A binder for this site has to cover hydrophobic side chains displayed on β-strands while also accommodating an aspartate and polar backbone groups that lie among them. The target is a gamma-butyrobetaine hydroxylase-like N-terminal domain-containing protein from Chloroflexota, and the binder is a nanobody.

Target sequence: MNIPEEIKLLPDGIHILWNDGVWCSYEYRTVRFQCGCAHCVNEMTGVRVISLSEISSDIQAIDYMYIGKYAVQFLWTDLHTTGIYPFETLRKLCETQNQ

Starting nanobody: QVQLVESGGRLVQTGGSLRLSCAASGDTSSIRIMGWFRQAPGKEREFVAAIRVSDGSTYYADSVAGRFTISRDNAKNTVALQMNSLKPEDTAIYYCAAVVRTSSGRYKLYWGQGTQVTVSS

Structure prediction before any mutation:
Amino acid sequence: MNIPEEIKLLPDGIHILWNDGVWCSYEYRTVRFQCGCAHCVNEMTGVRVISLSEISSDIQAIDYMYIGKYAVQFLWTDLHTTGIYPFETLRKLCETQNQ
Amino acid sequence: QVQLVESGGRLVQTGGSLRLSCAASGDTSSIRIMGWFRQAPGKEREFVAAIRVSDGSTYYADSVAGRFTISRDNAKNTVALQMNSLKPEDTAIYYCAAVVRTSSGRYKLYWGQGTQVTVSS
Repeated sequence: MNIPEEIKLLPDGIHILWNDGVWCSYEYRTVRFQCGCAHCVNEMTGVRVISLSEISSDIQAIDYMYIGKYAVQFLWTDLHTTGIYPFETLRKLCETQNQ
Repeated sequence: QVQLVESGGRLVQTGGSLRLSCAASGDTSSIRIMGWFRQAPGKEREFVAAIRVSDGSTYYADSVAGRFTISRDNAKNTVALQMNSLKPEDTAIYYCAAVVRTSSGRYKLYWGQGTQVTVSS
């Protein structure tokens, strides 16, 4: 049920204010690495096929778009545009980081 | 549907400056981002700089931050890259890129043909 009220793309990462008042901060490289699209994850095995070393340390998101009412897509500086991030996924990532 | 033409690439000495330009034509009203990428011999194409059309926000790769400045002329649909304090490592083919939002709400990328920048010692 968590949905973003605000998304900011700042020099240090992605910042999301959730509708329950929680702010989450995400490192760009972490979010980029967690992409679940067919280019990043083998659809048959579920094994991640991209390594962290293939992602530039200065990777940034420079735009975003909502996909329906349930997800966001980022425009990455490595031109990766196929990644769609459900709100539930982004919220769980934030909660995992705070453990 | 969008055509991009780069200009301004040439040979310059280390420490020198150079200004690249890119003109967009065609269906330019849908452009959200304009920017520059480069490809050095034997290396993959890498991000250099971008500017968001809606608010003028600029973004730079760490390797060029503080030395390069991207700017845009809205009236002419042109973007420029001012390159100062050039180093031999900046030698590459520089490509202009434009990102549009399609009618279906997805991103589509357009590329220019590239302009060669060579920085000699």

All structures and binding outcomes here are computed predictions, not laboratory measurements. Residues are numbered sequentially along each chain, not by an antibody scheme. Each trial makes substitutions in the baseline, the best nanobody so far, and is compared with it.

Binder Y59, in CDR2, rests against target I62. Would Y59F count as an affinity-maturing substitution? No, predicted affinity stays flat, and the baseline stands. Phenylalanine keeps the same contact, suggesting that the hydroxyl adds little in this setting.

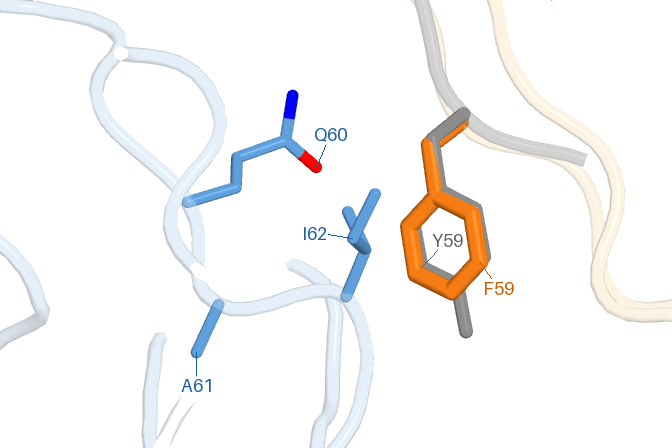
Y59F beside target Q60, A61 and I62, with the old side chain gray, the new one orange and target residues blue. In every panel, a dashed line is a polar contact in that particular model; only those that persist from model to model count as bonds in the text.

Binder G105, in CDR3, only grazes target M65. Would passing over G105N mean missing a better binder? Yes, it is predicted to bind better and joins the baseline. Asparagine brushes target M65, Y66, I67 and Q73, so a light but broader contact may explain the gain.

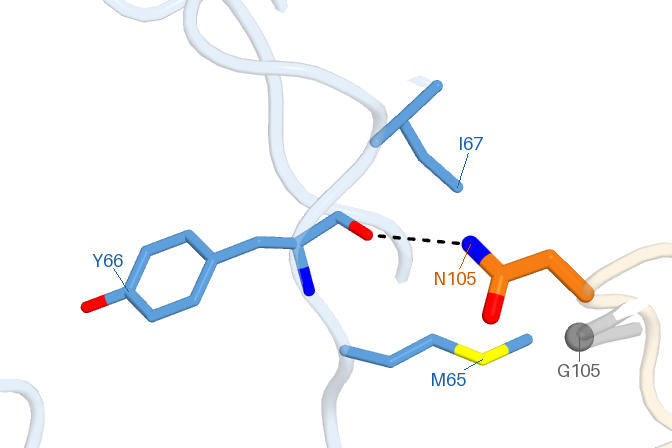
G105N near target M65, Y66 and I67.

In CDR3, binder Y107 hydrogen-bonds to target D63 and the Y64 backbone and packs against D63, M65, L75 and T81. Binder L109 meets target L79. Where does Y107L with L109I stand against the baseline? Behind it in predicted binding. L107 contacts target M65 and Q73, I109 shifts to target L75, and binder R32 picks up the target's Y64 backbone and M65. These contacts apparently cannot replace the tyrosine's, though either substitution could contribute.

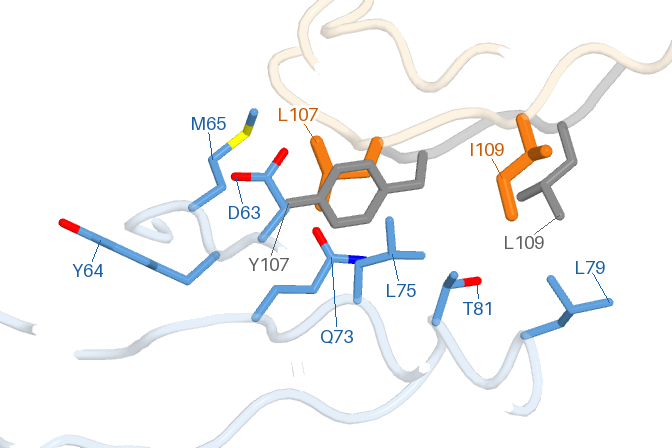
Y107L and L109I with target D63, M65, Q73, L75 and L79.

In CDR2, binder R52 hydrogen-bonds to the backbone of target I62, the residue that binder Y59 leans on. Would you expect R52S with Y59D to help engagement? No, predicted binding is far worse, and the nanobody cannot be placed reliably. Shortening both side chains may release I62 while putting a charge beside it.

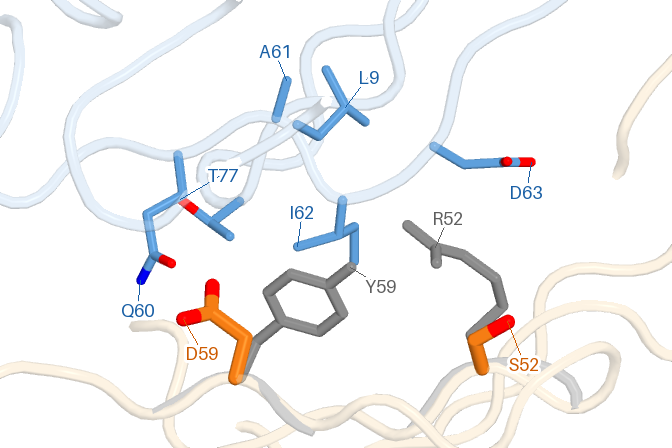
R52S and Y59D laid onto the earlier pose, near target L9, I62 and D63.

Binder R106, in CDR3, skims target M65, while binder R52 holds the target I62 backbone. Is binding lost with R52F and R106K? Yes, it is predicted to decline sharply, with no dependable bound structure. Phenylalanine's side chain cannot donate arginine's hydrogen bond, making it a likelier cause than the conservative lysine.

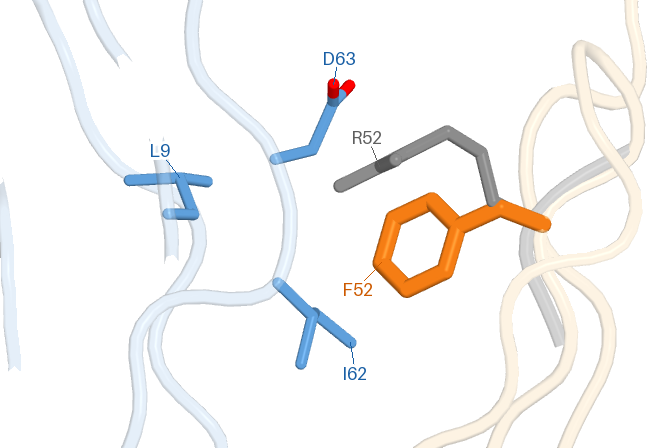
R52F laid onto the earlier pose, near target L9, I62 and D63.

Assume R52M and Y59S replace the two CDR2 residues that hold target I62. Is binding predicted to drop? Yes, steeply, and the bound arrangement becomes uncertain. Methionine offers length without a hydrogen-bond donor and serine offers little packing surface, so both may weaken this patch.

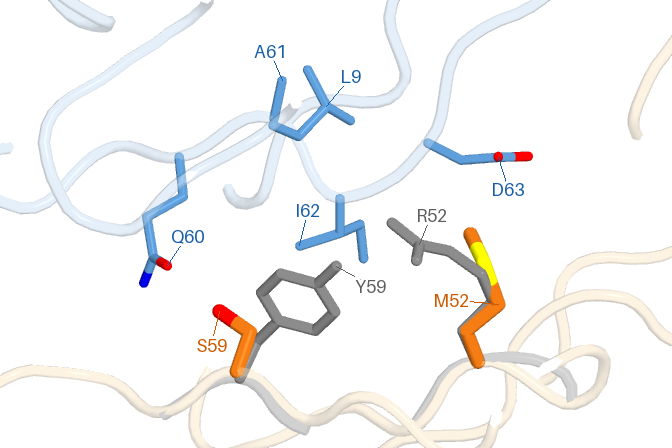
R52M and Y59S laid onto the earlier pose, near target Q60, I62 and D63.

Binder Y107 bonds to target D63 and Y64, and binder L109 touches target L79. Would Y107D with L109Y mature affinity? No, predicted affinity erodes severely. Y109 covers target L75, L79 and T81, but D107 scarcely reaches L75. Losing the ring at 107 and bringing a negative charge near target D63 probably outweigh the added packing.

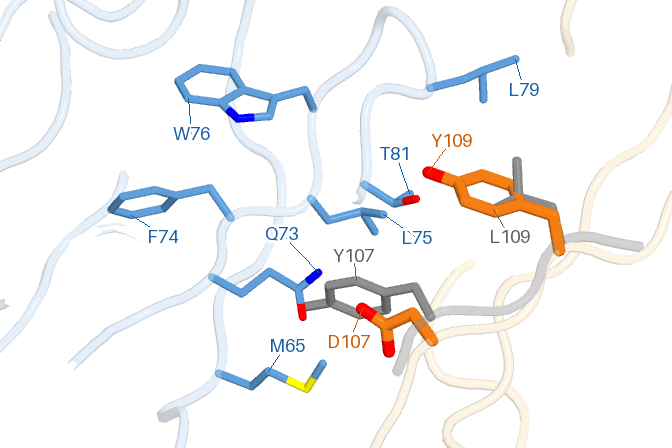
Y107D and L109Y with target M65, L75, L79 and T81.

Binder Y59 sits on target I62, and binder Y107 spans target D63, M65, L75 and T81. Would discarding Y59F with Y107L overlook a better binder? No, predicted binding declines. F59 keeps its contact, while L107 packs against target D63 and M65 without the hydrogen bonds. Binder R32 and N105 gain contacts with target Y64 and M65, respectively. Since Y59F alone is neutral, leucine is the likely cause.

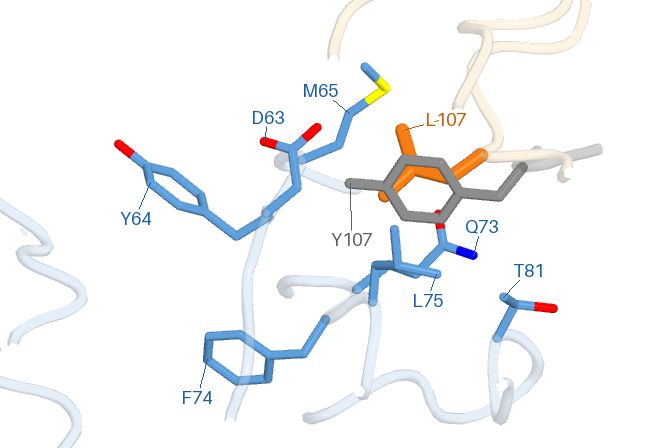
Y107L among target D63, Y64, M65, L75 and T81.

Binder R32, in CDR1, forms a salt bridge with target D63, which also bonds to binder Y107. How does R32Y with Y107I compare with the baseline? It is predicted to fall far behind, and no trustworthy placement emerges. Removing both partners may leave the aspartate unsatisfied.

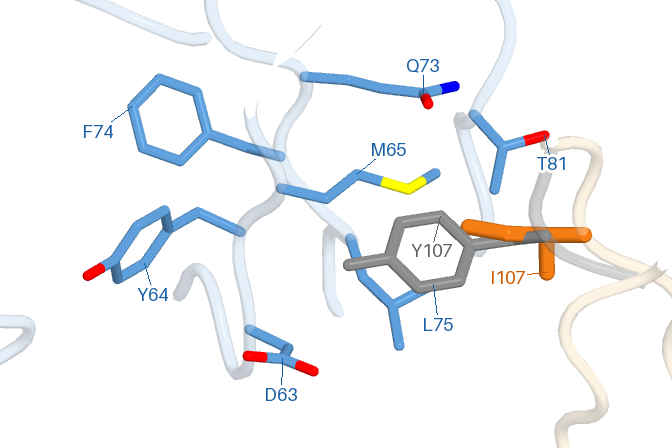
Y107I among target D63, Y64, M65 and L75.

Binder Y107 combines hydrogen bonds to target D63 and Y64 with broad packing. Should Y107P alone help the nanobody engage? No, it is expected to hinder binding greatly. Proline retains only target T81, although binder N105 settles against target M65. Position 107 evidently matters, but proline may also distort the loop.

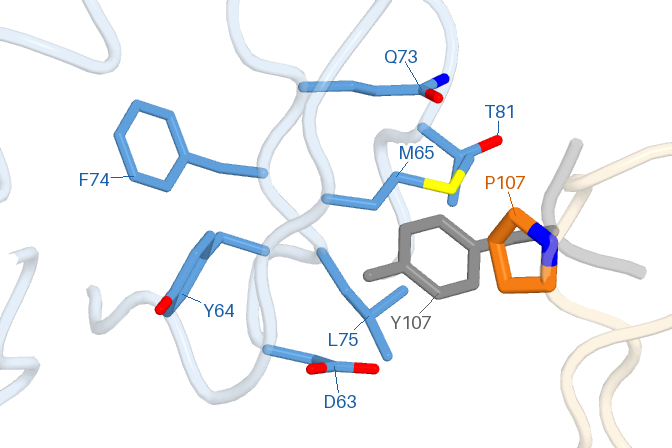
Y107P with target D63, M65, L75 and T81.

Binder N105 lightly touches target M65, Y66, I67 and Q73, close to where binder Y107 bonds to target D63. Does binding suffer with N105M and Y107K? Yes, heavily in the prediction, which leaves the new contacts unresolved. Lysine could in principle pair with the aspartate, but its flexible, charged chain is probably a poor replacement for a ring.

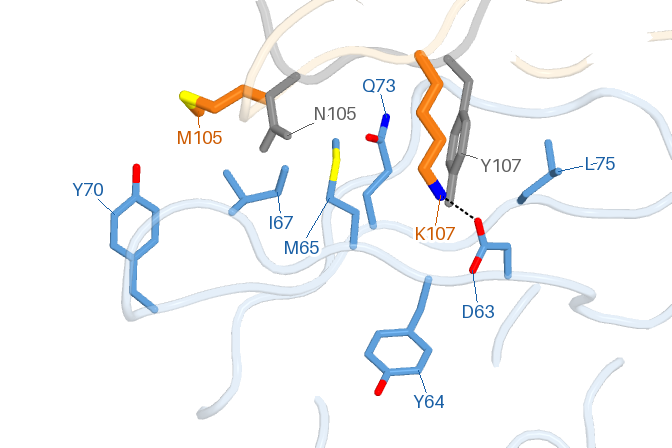
N105M and Y107K near target D63, M65, I67 and Q73.

Binder R101, in CDR3, lies against target M65. Suppose R101K is introduced: is binding predicted to fall? No, it stays level, and the baseline keeps arginine. Lysine preserves the contact, presumably because both side chains have a long aliphatic stem.

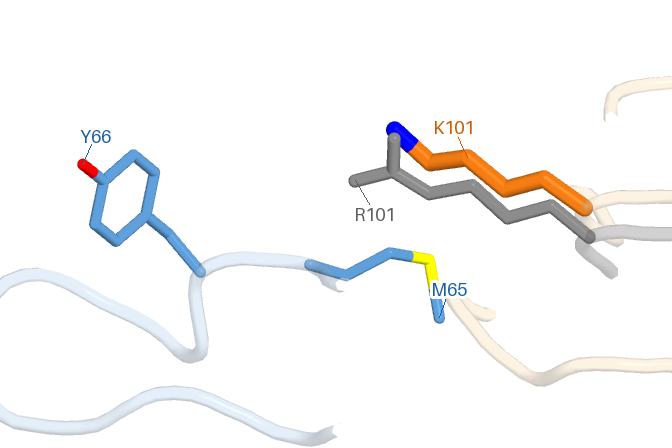
R101K beside target M65 and Y66.

Target M65 is grazed by binder R106 and packed against by binder Y107. Would leaving out R106M with Y107V cost us a better binder? No, predicted binding is much poorer, without a reliable docking arrangement. Valine is probably too short to span the tyrosine's patch, though the methionine's effect cannot be separated.

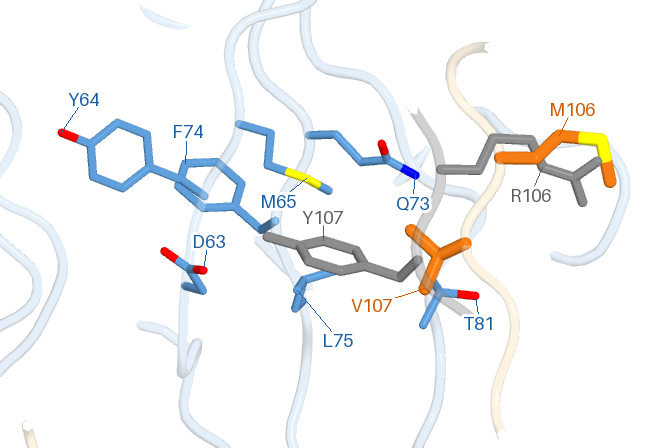
R106M and Y107V with target D63, M65, Q73 and L75.

Binder R32 pairs with target D63, and binder L109 rests on target L79. Where does R32T with L109I stand? Ahead in predicted binding, so both enter the baseline. I109 keeps its contact and T32 hardly touches the aspartate, but binder R101 now forms a salt bridge with target D63 and bonds to the Y64 backbone. The smaller threonine may make room for this, though neither substitution is tested alone.

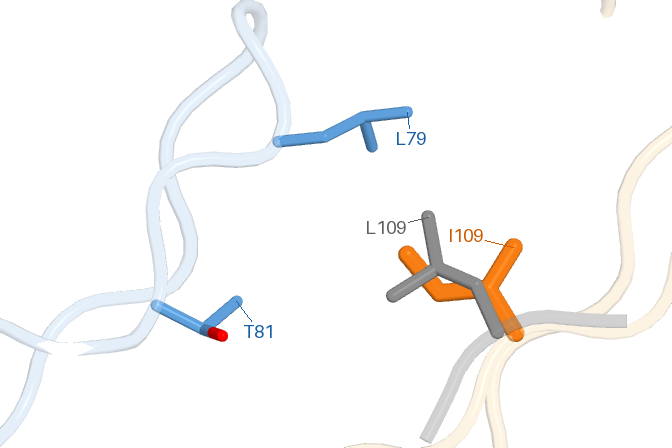
L109I beside target L79 and T81.

Binder T32 now just brushes target D63, while binder Y107 still bonds to it. Would you expect the reversal T32R, together with Y107H, to aid engagement? No, predicted binding worsens. R32 regains its salt bridge, and H107 bonds to target D63 and packs against M65 and L75. However, binder R101 loses its links to target D63 and Y64. The arginines may compete, and the smaller ring covers less surface.

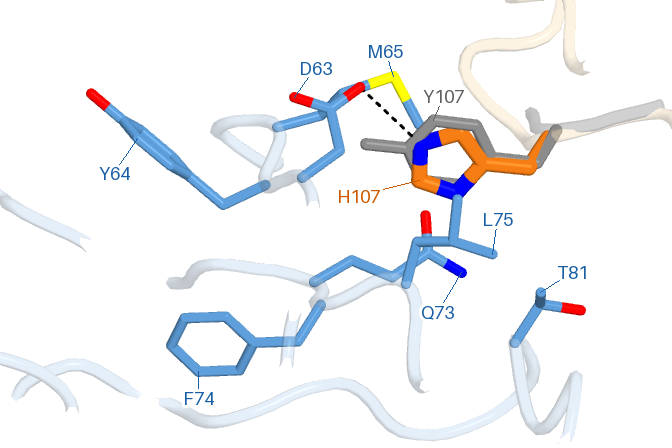
Y107H among target D63, Y64, M65 and L75.

Binder R101 and Y107 each engage target D63, M65 and the Y64 backbone. Is binding lost with R101H and Y107F? No, it is predicted to improve, and both join the baseline. F107 packs against target D63, Y64, M65, Q73, F74, L75 and T81. H101 keeps the M65 contact and, along with binder T32, hydrogen-bonds to target D63. Binder Y59 gains a bond to the target L9 backbone, while binder I109 leaves target L79. With the aspartate satisfied by others, the ring may be free to fit more closely, but the credit belongs to the pair.

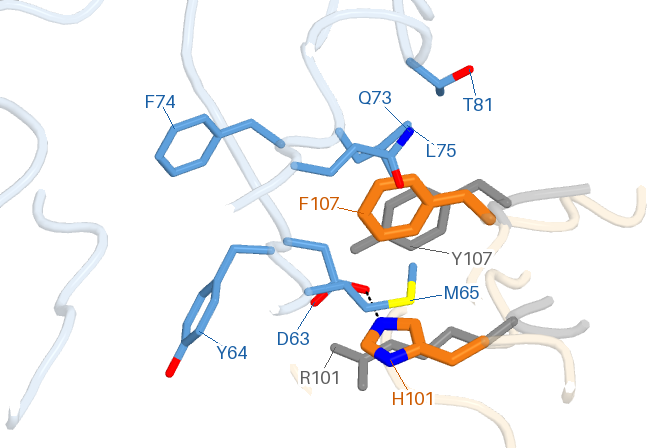
R101H and Y107F with target D63, Y64, M65, Q73, F74, L75 and T81.

Binder F107 stretches across target D63 to M65, Q73 to L75, and T81. Assume F107L is introduced: is binding predicted to drop? Yes, so phenylalanine stays. Leucine reaches only target M65, Q73 and L75, suggesting that hydrophobicity without a broad, flat ring is not enough.

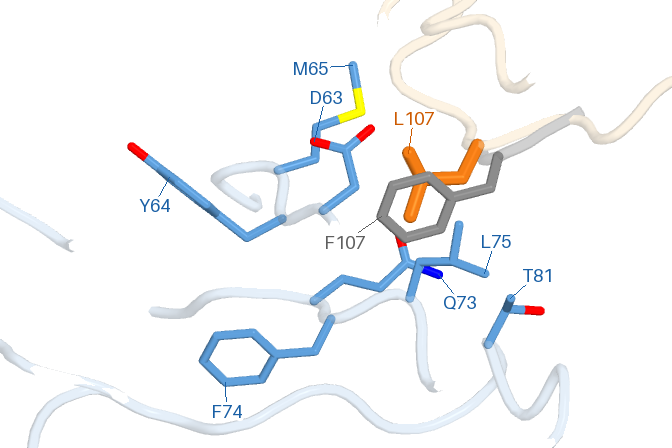
F107L among target D63, M65, Q73, F74 and L75.

The best design carries R32T, R101H, G105N, Y107F and L109I. It is predicted to bind far better than the starting nanobody, with a confidently modelled interface.

Final sequence: QVQLVESGGRLVQTGGSLRLSCAASGDTSSITIMGWFRQAPGKEREFVAAIRVSDGSTYYADSVAGRFTISRDNAKNTVALQMNSLKPEDTAIYYCAAVVHTSSNRFKIYWGQGTQVTVSS

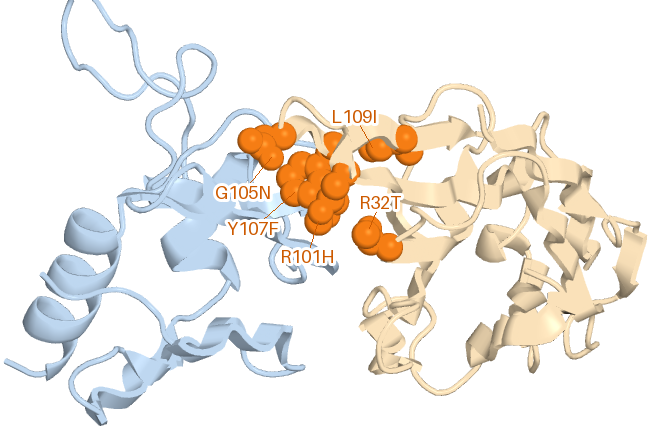
The final complex, with the target pale blue, the binder pale orange and side chains that differ from the start as orange spheres.

For this target, the predictions favor a six-membered aromatic ring at binder position 107, lying across the strands around target M65 and L75. Every variant with an aliphatic, charged, proline or histidine residue there fares worse. They also favor polar partners for target D63, which need not be charged: binder T32 and H101 serve alongside F107. Asparagine is preferred to glycine at binder position 105.

Around that center, the modelled interface relies on hydrophobic cover, with binder I33, F47 and Y59 on target I62, binder V99 on target L75, and binder framework residues F37 and W111 on target L79. The predictions discourage small polar residues at binder position 59 and replacement of binder R52. That advice is less certain, because those substitutions always come in pairs and the R52 hydrogen bond is not among the final design's modelled contacts.